The site on this target, a VapC toxin family PIN domain ribonuclease from Devosia, posed a mixed chemical problem. Its helices and loops set tryptophan, leucine and methionine among many arginines and lysines, so a binder had to cover nonpolar surface while leaving positive charges paired or in water. All structures and binding outcomes described here were computed, not measured.

Target sequence: MILADTSAWINHWRTPNLRFARMLANQQIVMHPFVVGELATGSLKERHKTLLGLRRMYTLRPVAHDDVLDLMEARGLFSRGVGYMDLHLLAAALANPPVRIMTDDRRFGLVVGEFGLLA

Starting minibinder, 94 residues: MSIEEELGKIFIEQIKKASSEEELKKLIKKYGKSSEGMKSFFDELIDAAAEVLEKREEEEEDYEDEDDYYRRRNRPLSSLEQIAIALILLAQAL

Here is the predicted structure of the unmutated complex.
């Protein structure tokens, strides 16, 4: 099971790739509410139906804000060019083994890789 | 199973079997595009599935807490729901 971040979704929608398409067709992609929120700020074709589809995917429960902050401090994840929402995705994957993260963001990919969770 | 569901299944199987990104792009364009004067089977399947998915959301409004909410929303999807979600999200790339 793969949690794809916003960058992975946008990249696939701009330039479809075989791996992502197969995973989506095989229901191997899980969702996070914050990824839906970030995608929703963009221009979506057939917006209502697209949001409906995104919201109906298997969805990981967000980790509590303070637990994400605790993770950040305990593992030194500040000052590394990753955002608060990125750390929410990392926390959600850590809470849901064996979920791995797919991202096209290099800095986030390095952080995810340090946890052995890079897809 | 409706004809639209069968065609949706065939399309999903072609996506799974695509051997190149060029083939993938052609498949998405072929099945996600309406010809002038022709109705796309995607539009019919997506519309039918949207009604089912909206009804499922109405059922989930009665959740008791967050654990119940995620348990209900993450129930196994029907074949129709699975095909429709994949089609909607793959077609966005067009």
């Amino acid at each position: 099971m793969i949690l794809a971040d916003t960058s992975a979704w946008i990249n696939h929608w701009r330039t479809p790739n075989l791996r992502f398409a197969r995973m989506l067709a095989n229901q191997q992609i899980v969702m996070h509410p914050f990824v839906v929120g970030e995608l929703a700020t963009g221009s979506l074709k057939e917006r209502h139906k697209t949001l409906l589809g995104l919201r109906r995917m298997y969805t990981l429960r967000p980790v509590a804000h303070d637990d994400v902050l605790d993770l950040m401090e305990a593992r030194g994840l500040f000052s590394r060019g990753v955002g608060y929402m990125d750390l929410h995705l990392l926390a959600a994957a850590l809470a849901n083994p064996p979920v791995r993260i797919m991202t096209d963001d290099r800095r986030f990919g390095l952080v995810v890789g340090e946890f052995g969770l890079l897809a | 199973m409706s004809i639209e569901e069968e065609l949706g299944k065939i399309f999903i199987e072609q996506i799974k079997k695509a051997s190149s990104e060029e083939e993938l792009k052609k498949l998405i364009k072929k099945y996600g595009k309406s010809s002038e004067g022709m109705k796309s089977f995607f539009d019919e399947l997506i519309d039918a599935a949207a009604e089912v998915l909206e009804k499922r959301e109405e059922e989930e409004e009665d959740y008791e807490d967050e654990d119940d909410y995620y348990r209900r929303r993450n129930r196994p999807l029907s074949s129709l729901e699975q095909i429709a979600i994949a089609l909607i999200l793959l077609a966005q790339a067009l």

Each mutant was built on and compared with the current lead, initially the starting design. Edits always refer to the binder, and residues of the target are marked as such.

## Mutant 1

Glu21Ser/Ala50Met/Leu77Gln changed a glutamate resting against target Asn17 and residues grazing target Leu52 and Arg56. Predicted binding was essentially unchanged, and the edits were dropped. Ser21 and Gln77 hydrogen-bonded to the target backbone at Pro16 and Arg56, while Met50 covered target Lys49 and Leu52. Losses elsewhere may have offset these gains.

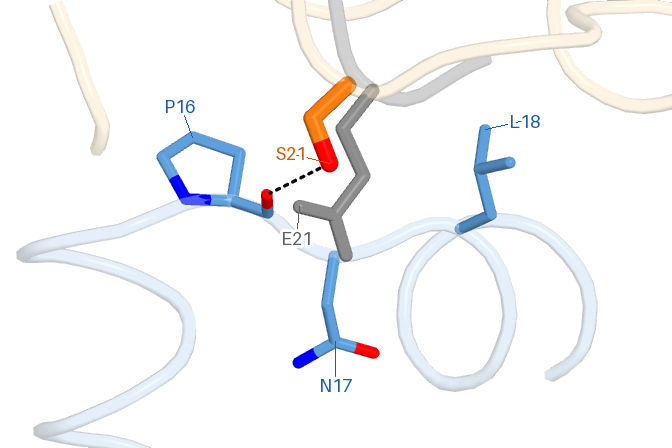
Glu21Ser, with the old side chain in gray, the new one in orange and target Pro16, Asn17 and Leu18 in blue. These views use one predicted model apiece and draw its polar contacts as dashes; the text follows the consensus of the predictions, so the two can differ.

## Mutant 2

Tyr70Val/Leu89Tyr/Gln92Ile replaced a ring lying on target Thr59, Arg61 and Pro62, a leucine nestled among target Trp9, Leu24, Gly53, Leu54 and Met57, and a glutamine hydrogen-bonded to target Lys45 and Thr50. Predicted binding was much weaker. No reliable complex was obtained. Tyrosine may have been too bulky and polar for the leucine's pocket, although its effect was not isolated.

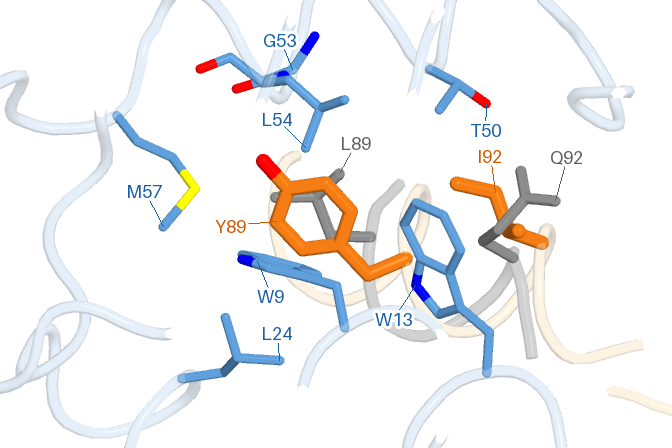
Leu89Tyr/Gln92Ile with target Trp9, Trp13, Leu24, Thr50 and Met57.

## Mutant 3

In Ser20Gly/Glu21Asp/Arg73Ile, the serine had brushed target Leu18 and the glutamate had met target Asn17. Arg73 had hydrogen-bonded to target Arg55, Arg56 and Thr59, with its charge close to target Arg56. The edits were predicted to strengthen binding greatly, and this became the current lead.

Ile73 only skimmed the target, and positions 20 and 21 made no lasting contact. Helix 1 engaged differently, with Ile3 and Leu7 on target Pro16 and Glu6 on target Leu18, while Ile15 and Lys16 lost contacts. Both this repacking and relief of charge repulsion plausibly contributed.

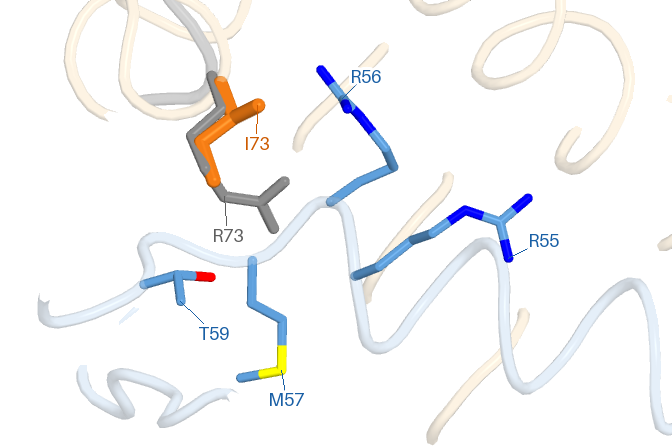
Arg73Ile with target Arg55, Arg56 and Thr59.

## Mutant 4

Asp67Ala/Leu89Ile altered a salt-bridge partner of target Arg61 and the leucine in the nonpolar pocket. The pair was predicted to weaken binding. Ile89 kept the same pocket neighbours, whereas Ala67 could not form the bridge. The missing charge pair was the simplest explanation, though isoleucine's branching might also have fitted less well.

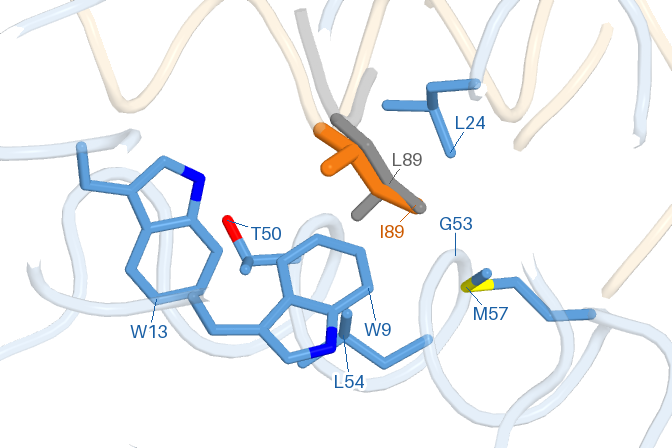
Leu89Ile with target Trp9, Leu24, Leu54 and Met57.

## Mutant 5

Before Tyr70Arg/Asn74Phe, the tyrosine lay against target Arg61 and Pro62, and the asparagine touched target Tyr58 and hydrogen-bonded to the backbone of target Thr59. Predicted binding was far weaker. The binder could not be placed with confidence. Arginine might have repelled target Arg61, and phenylalanine lacks asparagine's hydrogen-bonding amide.

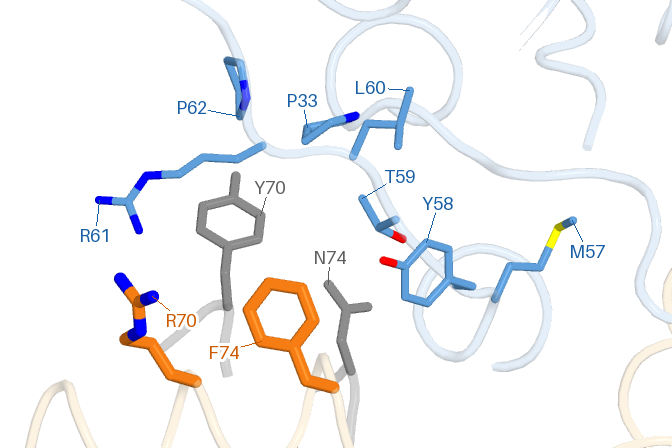
Tyr70Arg/Asn74Phe with target Tyr58, Thr59, Arg61 and Pro62.

## Mutant 6

Glu13Lys/Asp47Glu/Leu94Tyr involved a glutamate with no steady contact, an aspartate paired with target Lys49 and a leucine grazing target Lys45. Together they were predicted to weaken binding. Glu47 preserved the salt bridge, and the Tyr94 backbone bonded to target Lys45. The cost may have been indirect, since Leu7 left target Pro16 and Glu66 lost its bridge to target Arg61.

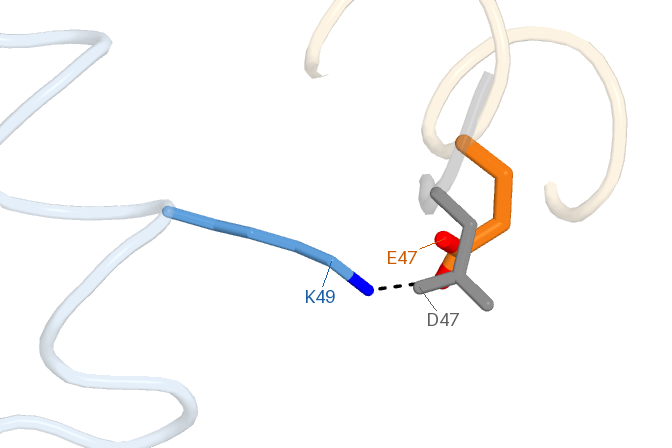
Asp47Glu with target Lys49.

## Mutant 7

Gln92Asn/Ala93Arg/Leu94Glu rewrote the C-terminus, where Gln92 contacted target Trp13, Leu44, Lys45 and Thr50, Ala93 met target Trp13, and Leu94 brushed target Lys45. Weaker binding was predicted. Asn92 kept the hydrogen bond to target Thr50 but lost glutamine's other contacts, perhaps through shorter reach. Arg93 lay on target Trp13 and Pro16 and Glu94 remained peripheral; either could have shared the blame.

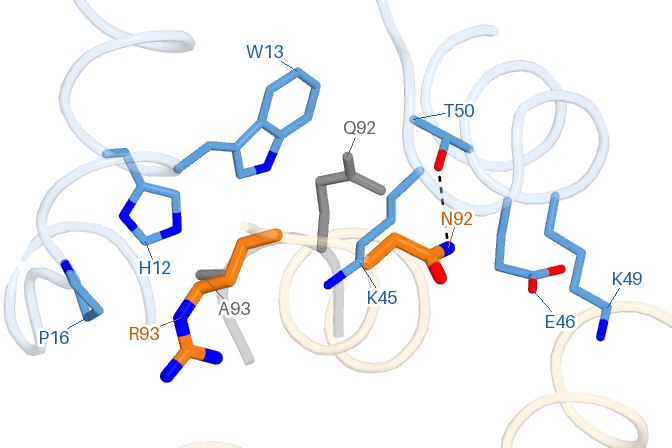
Gln92Asn/Ala93Arg with target Trp13, Pro16, Lys45 and Thr50.

## Mutant 8

Glu57Phe/Ala86Val/Gln92Glu changed the same glutamine, a salt-bridge partner of target Arg55 and an alanine near target Ala25. Predicted binding held steady, and the current lead stayed. Phe57 traded the bridge for packing against target Arg56, Val86 met target Ala25, and Glu92 added a bond to the backbone of target Glu46. Gains and losses may have cancelled.

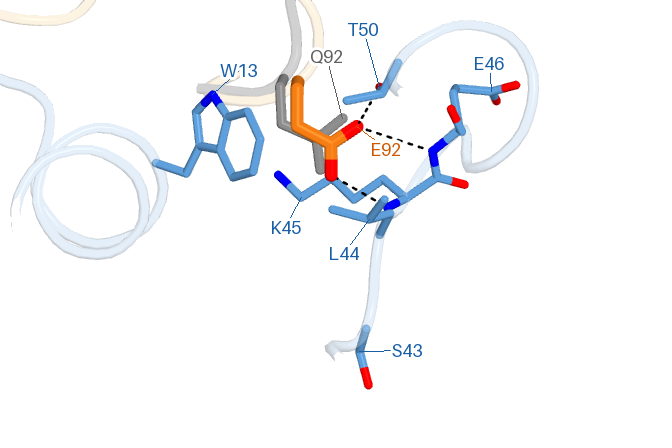
Gln92Glu with target Trp13, Lys45, Glu46 and Thr50.

## Mutant 9

Glu13Ala/Lys17Arg/Gln92Pro replaced a noncontacting glutamate, a lysine skimming target Ala25 and Asn26, and the glutamine bonded to target Lys45 and Thr50. Little change in binding was predicted, and none was retained. Ala13 and Arg17 contributed almost no contact. Pro92 lost the hydrogen bonds but still touched target Trp13 and Lys45, suggesting that those bonds were dispensable.

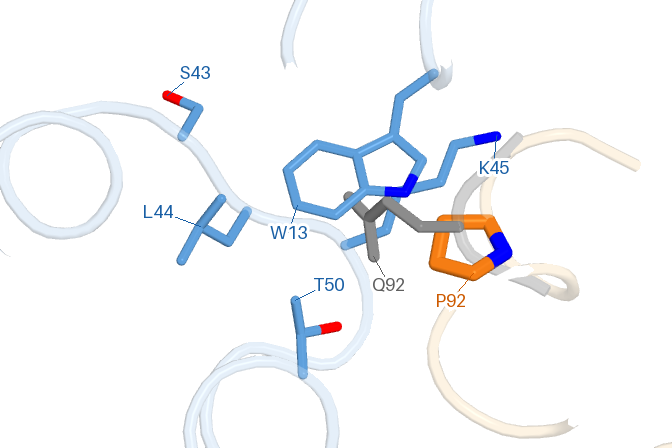
Gln92Pro with target Trp13, Lys45 and Thr50.

## Mutant 10

Phe41Ile/Ile46Leu exchanged nonpolar residues in helix 3, the first without steady target contact and the second just reaching target Lys49. Predicted binding was similar, so the current lead stood. Leu46 and Ile88 both settled against that lysine, apparently to no net benefit in this combination.

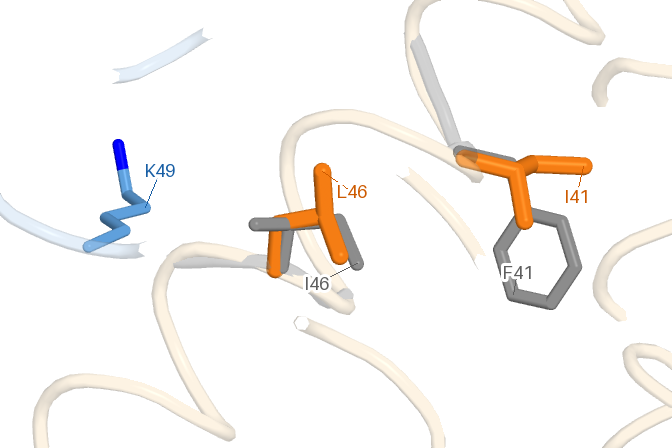
Phe41Ile/Ile46Leu with target Lys49.

## Mutant 11

Asp47Ala/Arg56Ser replaced the acid paired with target Lys49 and a binder arginine close to the target's own Arg56. The edits were predicted to weaken binding sharply. Ser56 hydrogen-bonded to target Arg56, which also gained a salt bridge from Glu81, but Ala47 scarcely reached the lysine. Losing the Asp47 bridge probably outweighed any relief of repulsion.

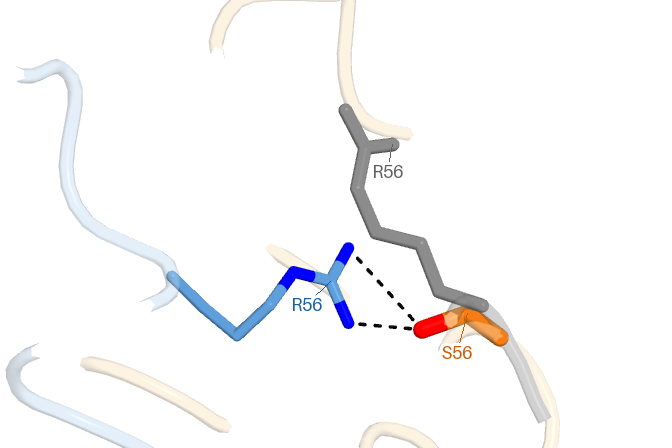
Binder Arg56Ser with target Arg56.

## Mutant 12

Phe41Leu/Gln92Glu changed the noncontacting phenylalanine and the glutamine beside target Trp13, Lys45 and Thr50. Predicted binding stayed level, and neither edit was kept. Leu41 remained off the interface, and Glu92 repeated its contacts from mutant 8, suggesting that acid and amide served about equally.

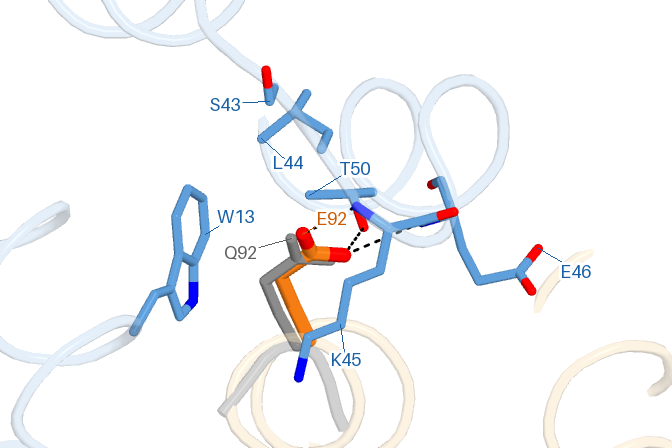
Gln92Glu with target Trp13, Leu44, Lys45, Glu46 and Thr50.

## Mutant 13

Asp47Glu/Arg56Asn again altered the partner of target Lys49 and the arginine facing target Arg56. Predicted binding was weaker. Glu47 kept its bridge and Asn56 made only slight contact. Glu81 gained a bridge to target Arg56, but Glu57 and Glu60 lost theirs to target Arg55 and Arg56. Either this rearrangement or the longer acid, shared with mutant 6, could have been responsible.

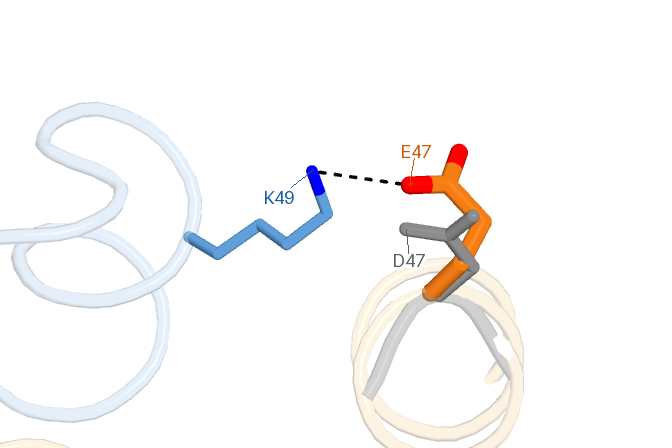
Asp47Glu beside target Lys49.

## Mutant 14

Ile46Leu/Leu94Met replaced residues in marginal contact with target Lys49 and Lys45, respectively. The pair was predicted to strengthen binding and was carried forward as the current lead. Leu46 and Ile88 packed against target Lys49, Glu54 hydrogen-bonded to target His48, and Met94 stayed peripheral. Covering the lysine's hydrocarbon stem may have helped, but mutant 10 had the same packing without benefit, so the contacts did not fully explain the gain.

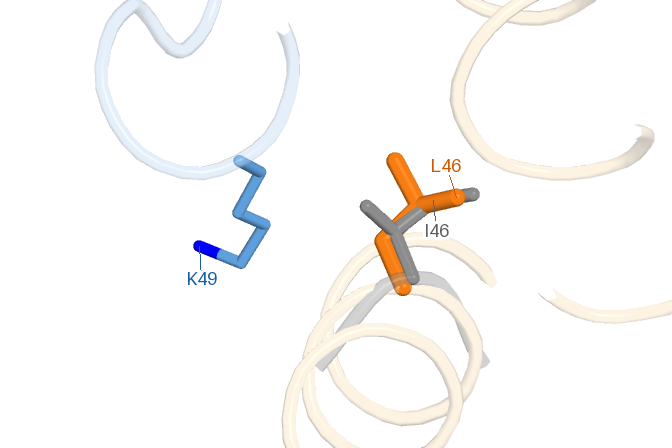
Ile46Leu with target Lys49.

## Mutant 15

In Leu7Ala/Ala86Gln, the leucine had rested on target Pro16 and the alanine had grazed target Ala25. Weaker binding was predicted. Ala7 no longer held any contact, while Gln86 packed against target Ala25 and bonded to its backbone. The added polar contact probably did not repay the lost nonpolar one.

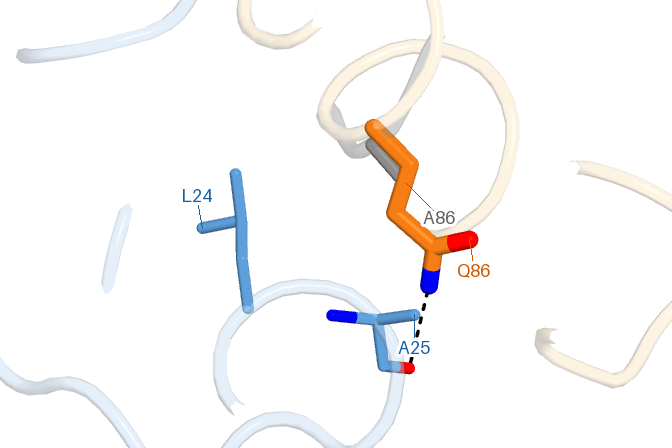
Ala86Gln with target Leu24 and Ala25.

## Mutant 16

Ile85Met/Leu90Phe changed helix 5 where the isoleucine met target Arg56 and the leucine met target Ala21 and Leu24. These edits were predicted to weaken binding. Met85 additionally reached target Met57 and Phe90 reached target Ala25, but Leu46 left target Lys49 and Gln92 lost a backbone bond to target Lys45. The longer side chains may have displaced the binder.

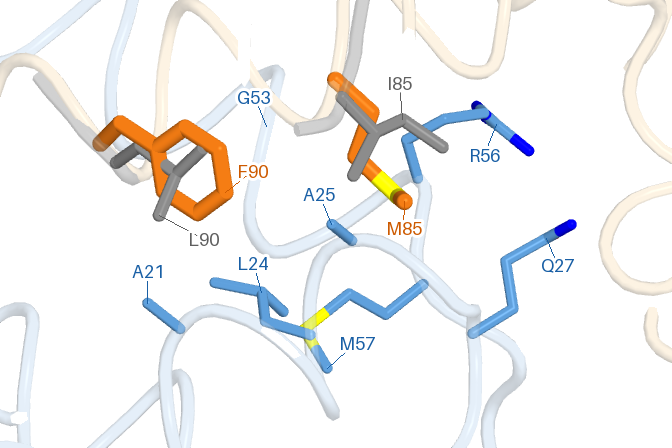
Ile85Met/Leu90Phe with target Ala21, Leu24, Ala25, Arg56 and Met57.

## Mutant 17

Ile85Ala/Ala93Ser replaced the isoleucine on target Arg56 and the alanine against target His12 and Trp13. Predicted binding was about the same, leaving the current lead in place. Ala85 still touched the arginine and Ser93 hydrogen-bonded to the histidine, so small residues seemed sufficient at both positions.

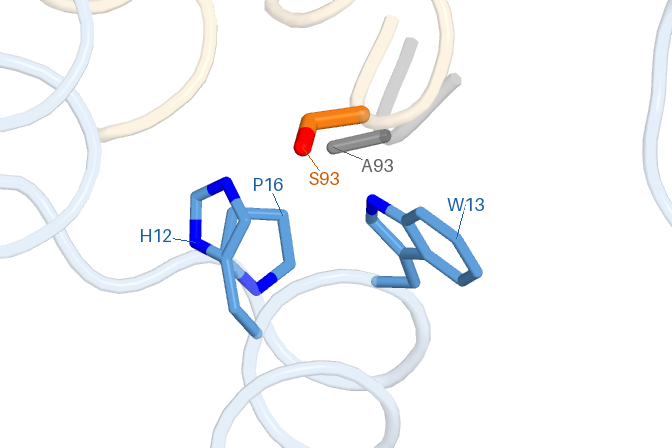
Ala93Ser with target His12, Trp13 and Pro16.

## Mutant 18

Ile10Trp/Tyr70Trp enlarged an isoleucine lying on target Ala21 and Arg22 and the ring against target Arg61. Predicted binding was weaker. Trp70 spread across target Thr59 to Pro62, while Trp10 moved to target Ala25, and Glu6 and Leu7 lost contact with target Leu18 and Pro16. Unseating helix 1 was a plausible cause.

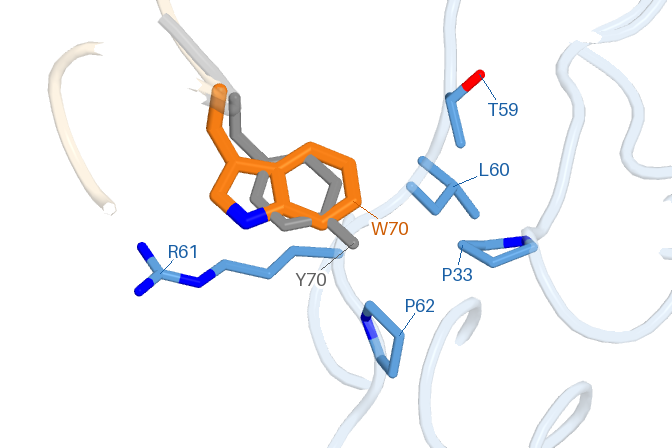
Tyr70Trp with target Thr59, Leu60, Arg61 and Pro62.

## Mutant 19

Gln92His/Ala93Val altered the glutamine bonded to target Lys45 and Thr50 and the alanine on target His12 and Trp13. No appreciable change in binding was predicted, and the edits were set aside. His92 still touched target Trp13 and bonded to the backbone of target Lys45, and Val93 extended to target Pro16. Preserved packing probably explained the tolerance.

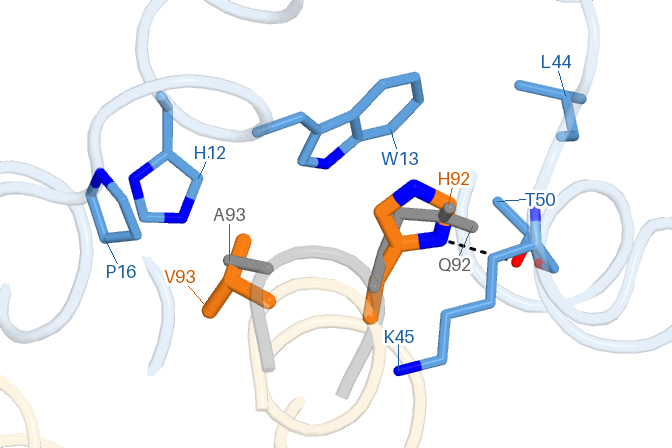
Gln92His/Ala93Val with target His12, Trp13, Pro16, Lys45 and Thr50.

## What the predictions favored

The best design was mutant 14, carrying Ser20Gly/Glu21Asp/Ile46Leu/Arg73Ile/Leu94Met. Its interface was modelled with confidence, and its predicted binding was much stronger than that of the starting design.

Final sequence: MSIEEELGKIFIEQIKKASGDEELKKLIKKYGKSSEGMKSFFDELLDAAAEVLEKREEEEEDYEDEDDYYRRINRPLSSLEQIAIALILLAQAM

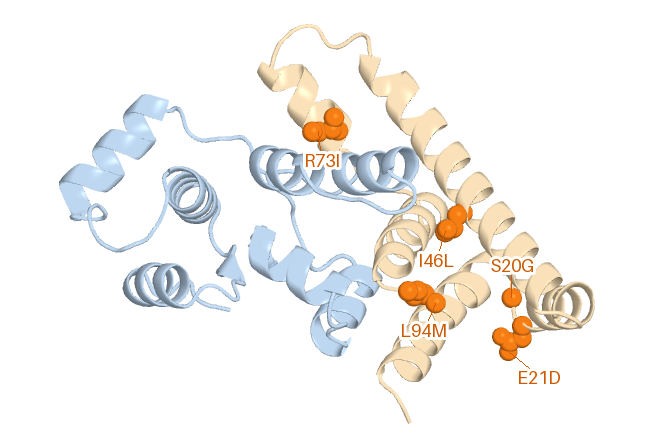
The final complex, with the target in pale blue, the binder in pale orange and side chains that differ from the start as orange spheres.

The predictions favored an aliphatic centre, with Leu89 in the pocket around target Leu54 and Met57 and Leu90 on target Ala21 and Leu24. Ile3, Leu7 and Ile10 covered the target from Pro16 to Arg22. Acids met the surrounding positive charges: Asp47 paired with target Lys49, flanked by Leu46 and Ile88; Glu57 and Glu60 served target Arg55 and Arg56; and Glu66 and Asp67 held target Arg61. Tyr70, uncharged Ile73 and the amide of Asn74 lined the target loop from Tyr58 to Arg61. Position 92 accepted varied side chains that kept touching target Trp13 and Lys45.

Because edits always came in groups, individual roles remained inferences. Weaker predicted binding accompanied removing the acid at 47 or 67, lengthening Asp47, shrinking Leu7, placing aromatic rings at 10, 74, 89 or 90, and replacing Tyr70. It also accompanied both replacements of binder Arg56, despite that residue's like-charged neighbour. Overall, the predictions favored preserving charge pairs and close packing over simply adding contacts.